# A minibinder against a Thomasclavelia AAA family ATPase

The starting design is a 66-residue minibinder with three strands and a helix. It lays one strand alongside a strand of its target, an AAA family ATPase from Thomasclavelia (possibly a single domain of it), and rests its helix on an adjoining surface. All structures and binding outcomes here are predicted by computation, and none is measured.

Target sequence: MGVYLNPNNQNFYEAVNKEIYVDKSLLIERIEYLKEKVNKYICVSRPRRFGKSTDANMLVAYYSKGCDSSHIFNNLKISQTELYYKHLNQHNVIHVNMQDFLGYTHDVSKMVTLLTRRIINDLKKL

Starting binder: MFILLPDDRDGGGRLTMIDLEPEDDADPEVVETFAAPTLADLERAVHRSLEIMAARALARRRRAAQ

The two are predicted to dock like this:
């Protein structure tokens, strides 16, 4: 896989196996609902904090074609939904931490151009 | 932190931009969905998504510094 394209599930696998893990996997169901509404009718309450890197790693692990995460999610709440298998590891995922780049660039436009080129190069390898 | 989800399952590419940290304590936000049926369209959508991400991340840095 490329640098940004289709990350593996290792970070989330480790998070799930820690002594304290809170199952936020139903957030996936909310994201699927929001994907359908962004272009039509968006009247959505934004009630809760999305946690740190663990929740991002959960989304990567669920969607990414770069891995098979069924053994991680089968014991989580999302596995009981009708949409579970529809999306599980079925998408190409591009994961970008923008804060990492903003910390050491002074030319945002050049940074965006460079990142775009790198991501497109990863996509061409599919 | 952002996830871009290229979606090619319907025969035409689409790119869904998700902002994983739109504000402190906020749920993830689906920011934009782009039609990207060709590689050139996908490149433009990625570029636009990164512009939006950078602008939102800079806005968050300014608020955190206040």
């Amino acid at each position: 896989m490329g640098v940004y394209l289709n990350p593996n599930n290792q970070n989330f696998y480790e998070a799930v196996n820690k002594e304290i893990y809170v199952d936020k996997s139903l957030l996936i169901e909310r994201i699927e609902y929001l994907k359908e509404k962004v272009n039509k009718y968006i009247c959505v309450s934004r009630p809760r904090r999305f946690g740190k890197s663990t929740d991002a790693n959960m989304l990567v692990a669920y969607y990414s074609k770069g891995c098979d995460s069924s053994h991680i999610f089968n014991n989580l709440k999302i596995s009981q939904t009708e949409l579970y298998y529809k999306h599980l590891n079925q998408h190409n995922v591009i994961h970008v931490n923008m804060q990492d780049f903003l910390g050491y660039t002074h030319d945002v436009s050049k940074m965006v151009t460079l990142l775009t080129r790198r991501i497109i190069n990863d996509l061409k390898k599919l | 932190m952002f996830i871009l989800l290229p979606d090619d399952r319907d025969g035409g590419g689409r790119l869904t931009m998700i902002d994983l940290e739109p504000e402190d304590d906020a749920d993830p936000e689906v920011v934009e969905t782009f039609a990207a049926p060709t590689l050139a369209d996908l490149e433009r959508a990625v570029h636009r998504s990164l512009e939006i991400m950078a602008a939102r991340a800079l806005a968050r840095r300014r608020r955190a510094a206040q």

In the binder's first strand, F2 and L4 form backbone hydrogen bonds with target V96 and I94. In its helix, V46, L50, M53 and A54 cover a largely nonpolar patch that includes target M98, L115, T116 and I119, while A57 and R61 reach target Q99. Each variant is built from, and compared with, the working design, meaning the best so far.

## The strands and the helix face

Binder swaps I18->L/E32->R are probably a neutral change for predicted binding. L18 settles against target I31, which I18 only grazed, but the first strand loses some contacts. Position 32 stays clear of the target with either charge.

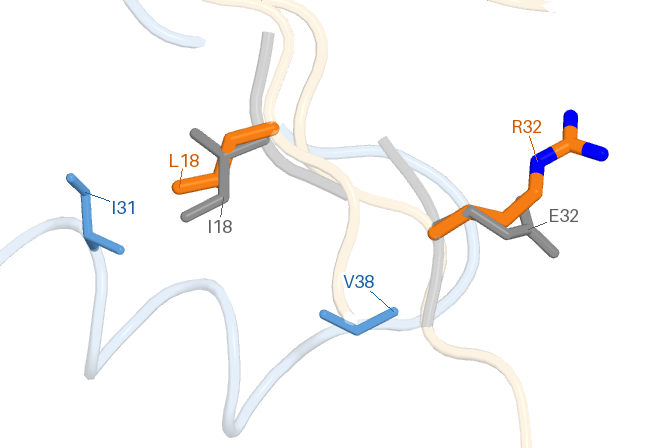
I18->L/E32->R near target I31 and V38, with old side chains gray, new ones orange and target residues blue. Throughout, dashed lines are the polar contacts of just the one model drawn; some don't hold up in repeat predictions, and the text doesn't count them.

The L4->A/L50->R/R61->K mutant is predicted to bind far less avidly than the working design. It cannot be placed reliably on the target, so its contacts are unknown. Plausibly, arginine brings a charge among target V96, V112 and L115, where L50 sat, while alanine removes the side chain covering target I94.

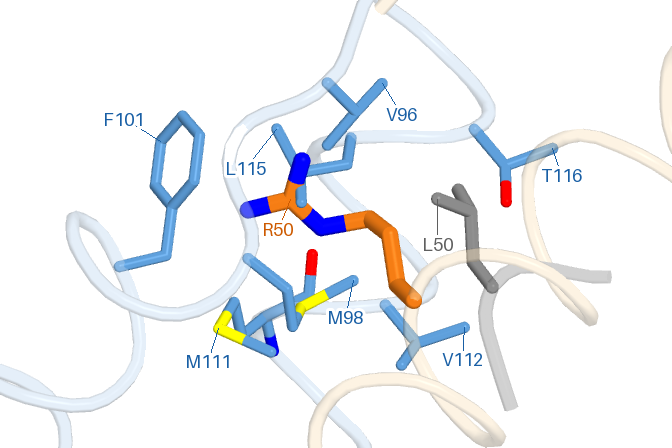
L50->R laid onto the earlier design's pose, among target V96, M98, V112, L115 and T116.

Checked in silico, M1->I/E51->D looks like a downgrade. Binder M1 lay against target A56 and H95, whereas the shorter, branched isoleucine only skims H95 and its neighbors. Position 51 remains peripheral, but L50 loses target V96 and V112, so either swap could be responsible.

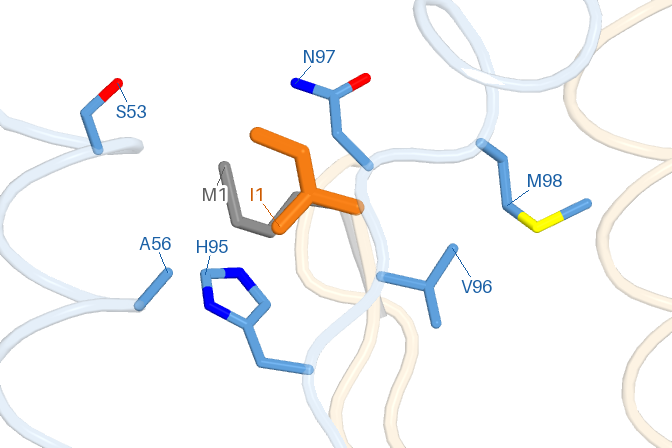
M1->I beside target A56, H95, V96 and N97.

I18->V/V46->I/A57->I is predicted to be neutral for binding. Binder I57 spreads over target M98, Q99 and L102, while I46 keeps target I119 but loses T116. The pose also shifts, with V18 and F2 pairing along target C43 to S45, which makes the individual swaps hard to judge.

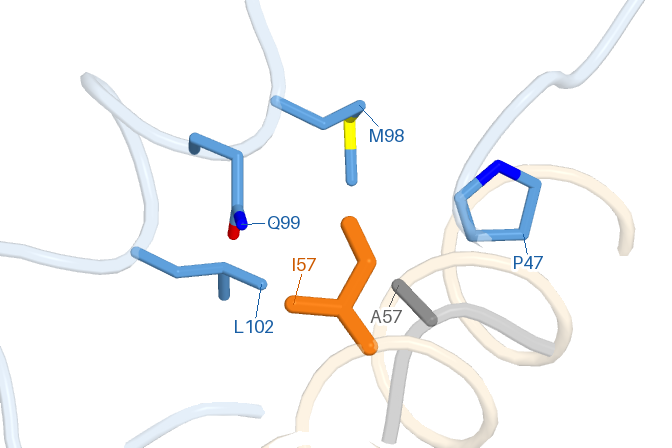
A57->I beside target M98, Q99 and L102.

## The loops and the far end of the helix

The R9->Q/E21->Q/E29->Q variant is modelled as binding about as well as the working design. Binder Q21 leans on target K52 and Q29 hydrogen-bonds to target Y41, while position 9 stays marginal. The helix loses contacts with target Q99, perhaps offsetting those gains.

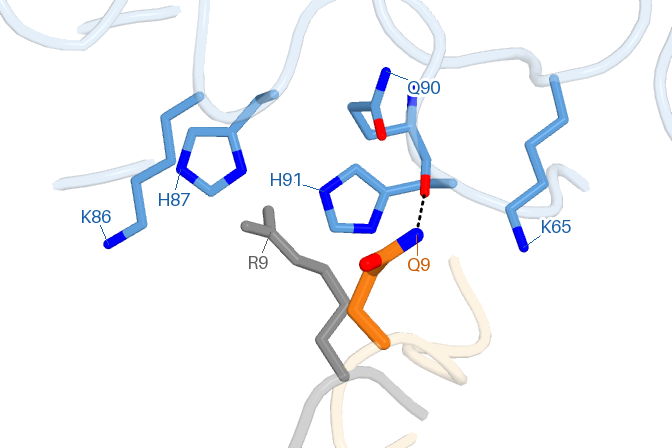
R9->Q near target K86, H87, Q90 and H91.

Introduced into this binder, D25->N/A26->R/E51->Q has no appreciable effect on predicted binding. N25 moves closer to target R48 and R49, but R26 merely brushes that loop. Q51, like the glutamate it replaces, hardly reaches target V112.

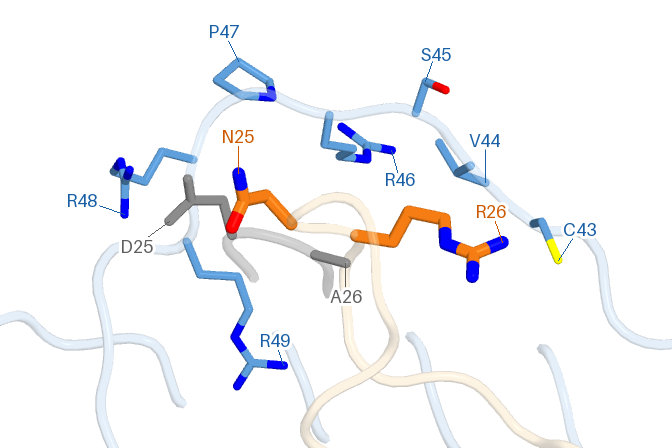
D25->N/A26->R beside target R46, R48 and R49.

P6->E/A57->T/R61->L probably makes a better binder, by prediction. Proline has no backbone NH to donate, and its replacement E6 extends the strand pairing to target N92, adding a side-chain hydrogen bond as well. Binder T57 touches target M98, Q99 and L102, while L61 stays against Q99 without the arginine's hydrogen bond. The longer pairing is an attractive explanation, although no swap is tested alone. All three enter the working design.

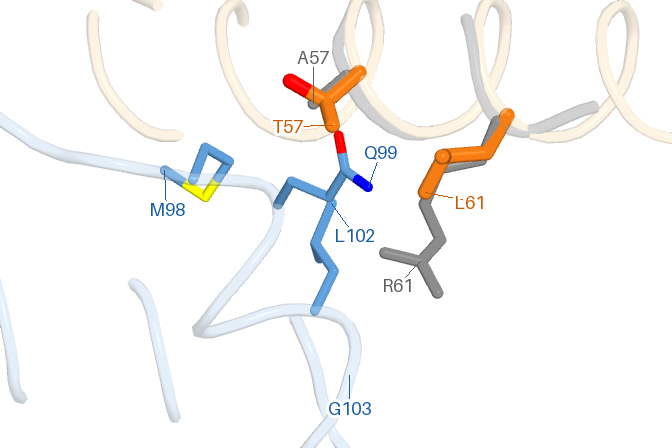
A57->T/R61->L beside target M98, Q99 and L102.

## Around the third strand

The E23->K/P28->L/E32->D mutant is expected to bind much as the working design does. Binder L28 meets target I31, where proline met target L27, and positions 23 and 32 remain unengaged. The first strand trades the bond from L4 to target I94 for one from M1 to target V96.

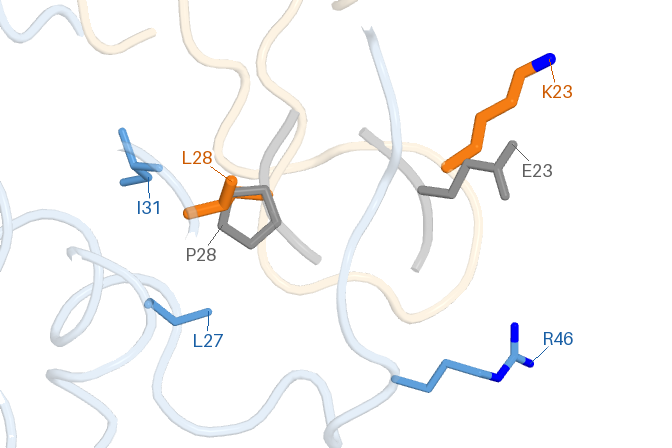
P28->L/E23->K with target L27, I31 and R46.

In silico, A26->I/D27->E/L42->M looks like a wash. Binder E27 reaches target P47, I26 finds no lasting partner, and M42 lies as loosely near target I120 and L123 as leucine did.

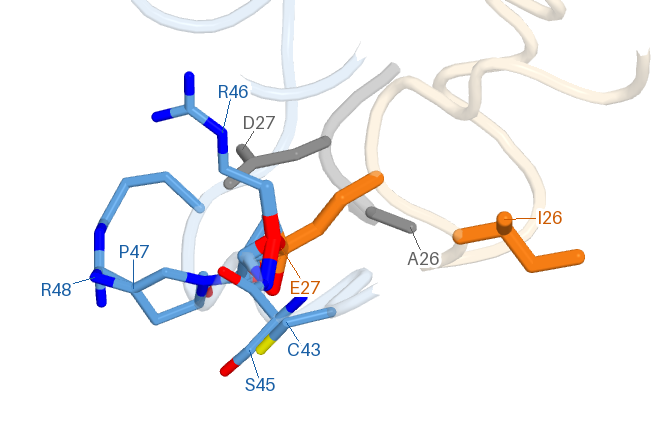
D27->E/A26->I near target R46, P47 and R48.

R9->Y/D24->N/E29->M is computed to be neutral for binding. Binder M29 finds nonpolar company in target L27, I31 and V44, but its neighbors P28 and V30 lose their hold on target L27 and L34. Y9 gives up the arginine's hydrogen bond to the target K86 backbone, and position 24 stays free. The contacts seem to be redistributed with little net gain.

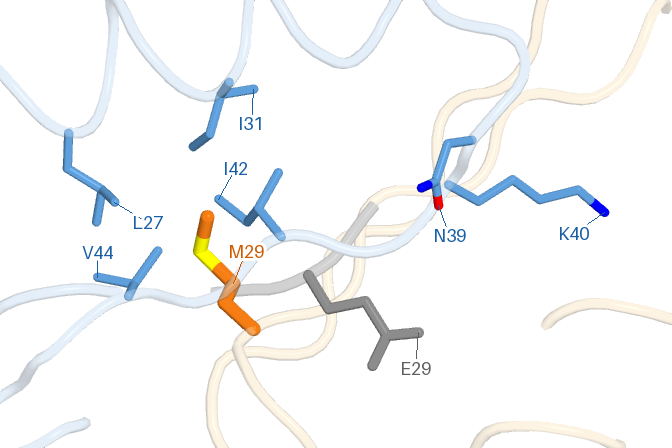
E29->M among target L27, I31 and V44.

## The end of the first strand

The E6->L/E51->A variant is predicted to be a better binder than the working design. Binder L6 keeps the backbone bond to target N92 and exchanges the glutamate's side-chain bond for contact with target N92 and L123. A51 remains at the margin near target V112. Leucine's nonpolar reach is the likelier cause, though alanine may help by favoring the helix. Both swaps are carried forward.

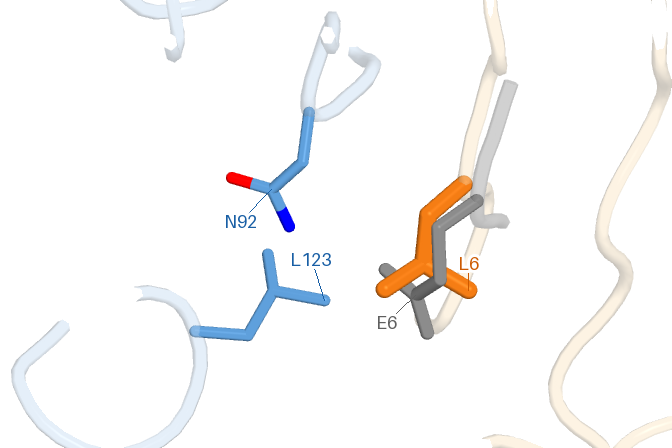
E6->L beside target N92 and L123.

When introduced, L6->S/R9->M/V30->P impairs predicted binding. Binder S6 loses both target N92 and L123, and M9 loses target K86 and Q90. P30 leaves target I31 and L34, and proline is generally a poor fit within a strand. Since tyrosine is tolerated at position 9, suspicion falls mainly on positions 6 and 30.

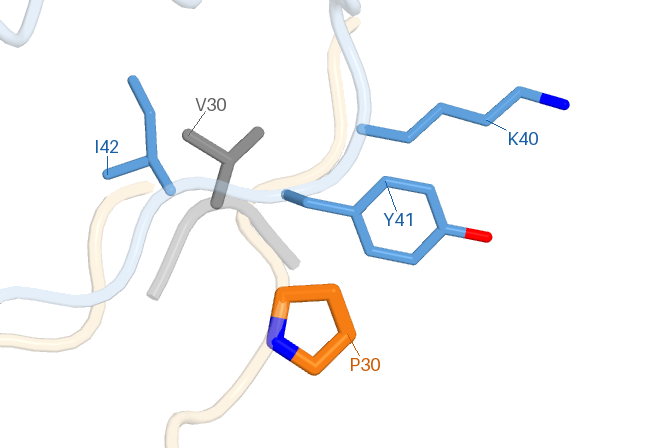
V30->P near target K40, Y41 and I42, with the old binder laid onto the new pose.

## The helix face and its surroundings

R9->E/A26->D/M53->D is probably a far worse binder, according to the prediction. Binder D26 gains a salt bridge with target R48 and hydrogen bonds to that loop, while E9 disengages. D53 loses target V96 and puts a carboxylate against target M98. The cost of shielding that charge from water may well outweigh the new salt bridge.

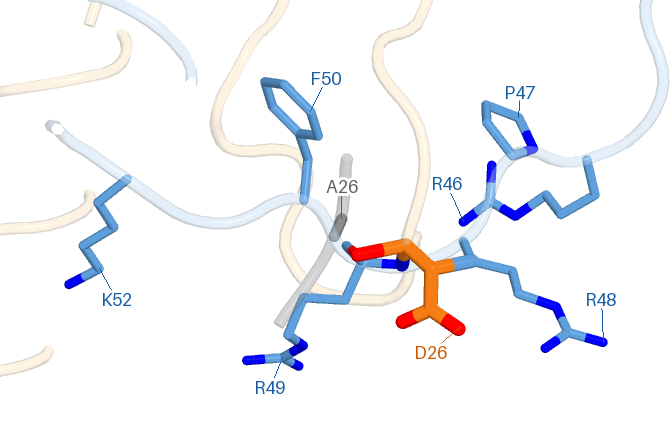
A26->D beside target R48, R49 and K52.

The L4->Y/D25->T/D27->W mutant is expected to bind far less avidly than the working design. Binder Y4 keeps its backbone bond and contact with target I94, but the pose shifts, and F2 and L6 lose target M98 and L123. T25 leaves target R48, and W27 forfeits the salt bridge to target R30. Either aromatic ring could be forcing the shift, and the contacts do not say which.

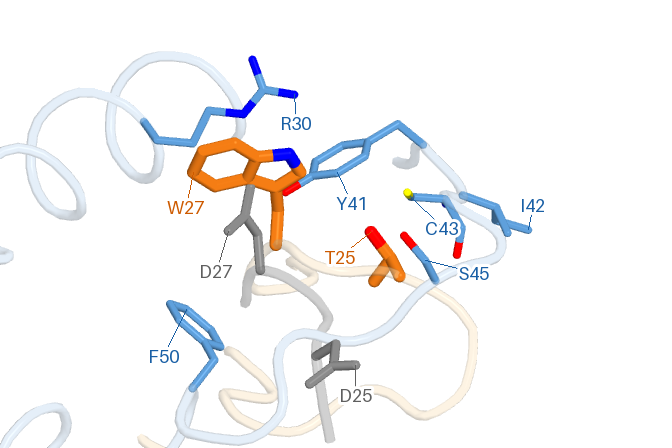
D27->W/D25->T near target R30, Y41 and F50, with the old binder laid onto the new pose.

Checked in silico, L6->T/E23->Y/H47->N looks like a step down. Binder T6 adds hydrogen bonds around target H91 and N92 but loses target L123. N47 bonds to target T116 while giving up V112 and T113, and Y23 makes no lasting contact. As with serine, a short polar residue at position 6 seems a poor substitute for leucine, though the histidine's loss may also count.

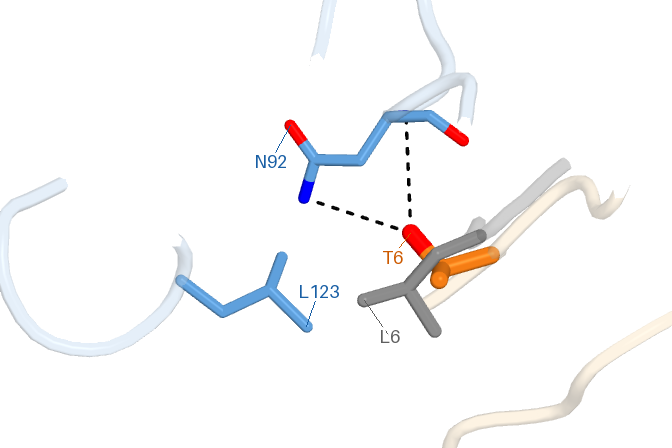
L6->T beside target N92 and L123.

L42->W/L50->W is predicted to be strongly unfavorable for binding. Binder W42 reaches target I94 and L123, and W50 spreads across a wider area, including target V96, N97 and F101. Meanwhile F2 loses target M98 and L6 loses target L123. The large rings may crowd the first strand out of its own contacts.

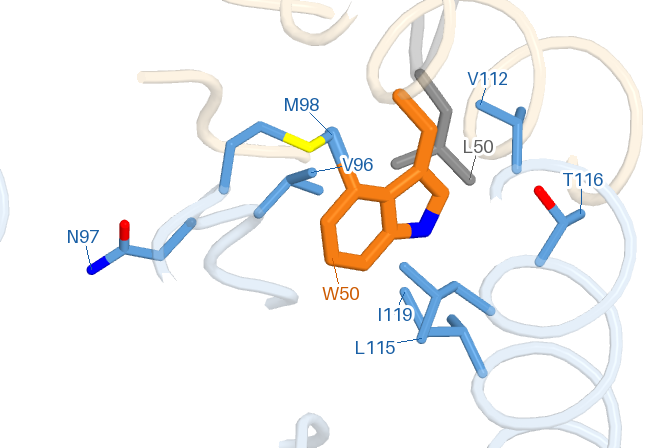
L50->W among target V96, N97, M98, L115 and I119.

## The interface as a whole

The best design overall carries P6->L/E51->A/A57->T/R61->L relative to the start. It is predicted to bind far better than the starting design, and its interface is modelled with confidence.

Final binder: MFILLLDDRDGGGRLTMIDLEPEDDADPEVVETFAAPTLADLERAVHRSLAIMAARTLARLRRAAQ

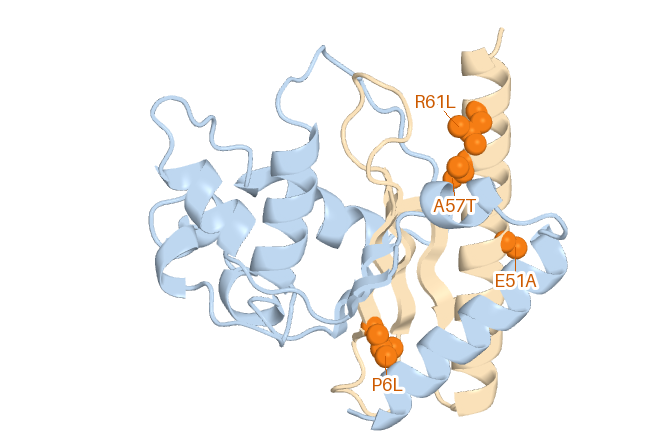
The final complex, with the target pale blue, the binder pale orange and side chains that differ from the start as orange spheres.

The predictions favor a binder whose positions 2, 4 and 6 pair through their backbones with target V96, I94 and N92. Position 6 does best with leucine, which both continues the pairing and reaches target L123. Leucine at 4 and methionine at 1 are worth keeping, as is V30 against target I31 and L34.

On the helix, the predictions favor medium-sized nonpolar side chains at 42, 46, 50 and 53, facing target V96, M98, L115, I119 and I120. H47 meets target T113 and T116, and T57 and L61 suit the rim around target Q99. Binder positions 21, 23, 24, 29 and 32 appear tolerant.

Because every variant combines swaps, the warnings are inferences: avoid charge at binder positions 50 and 53, large rings at 4, 27, 42 and 50, proline in the contacting strands, and short polar residues at 6. Extra loop contacts bring no clear predicted gain, so the strand pairing and the nonpolar patch beside it come first.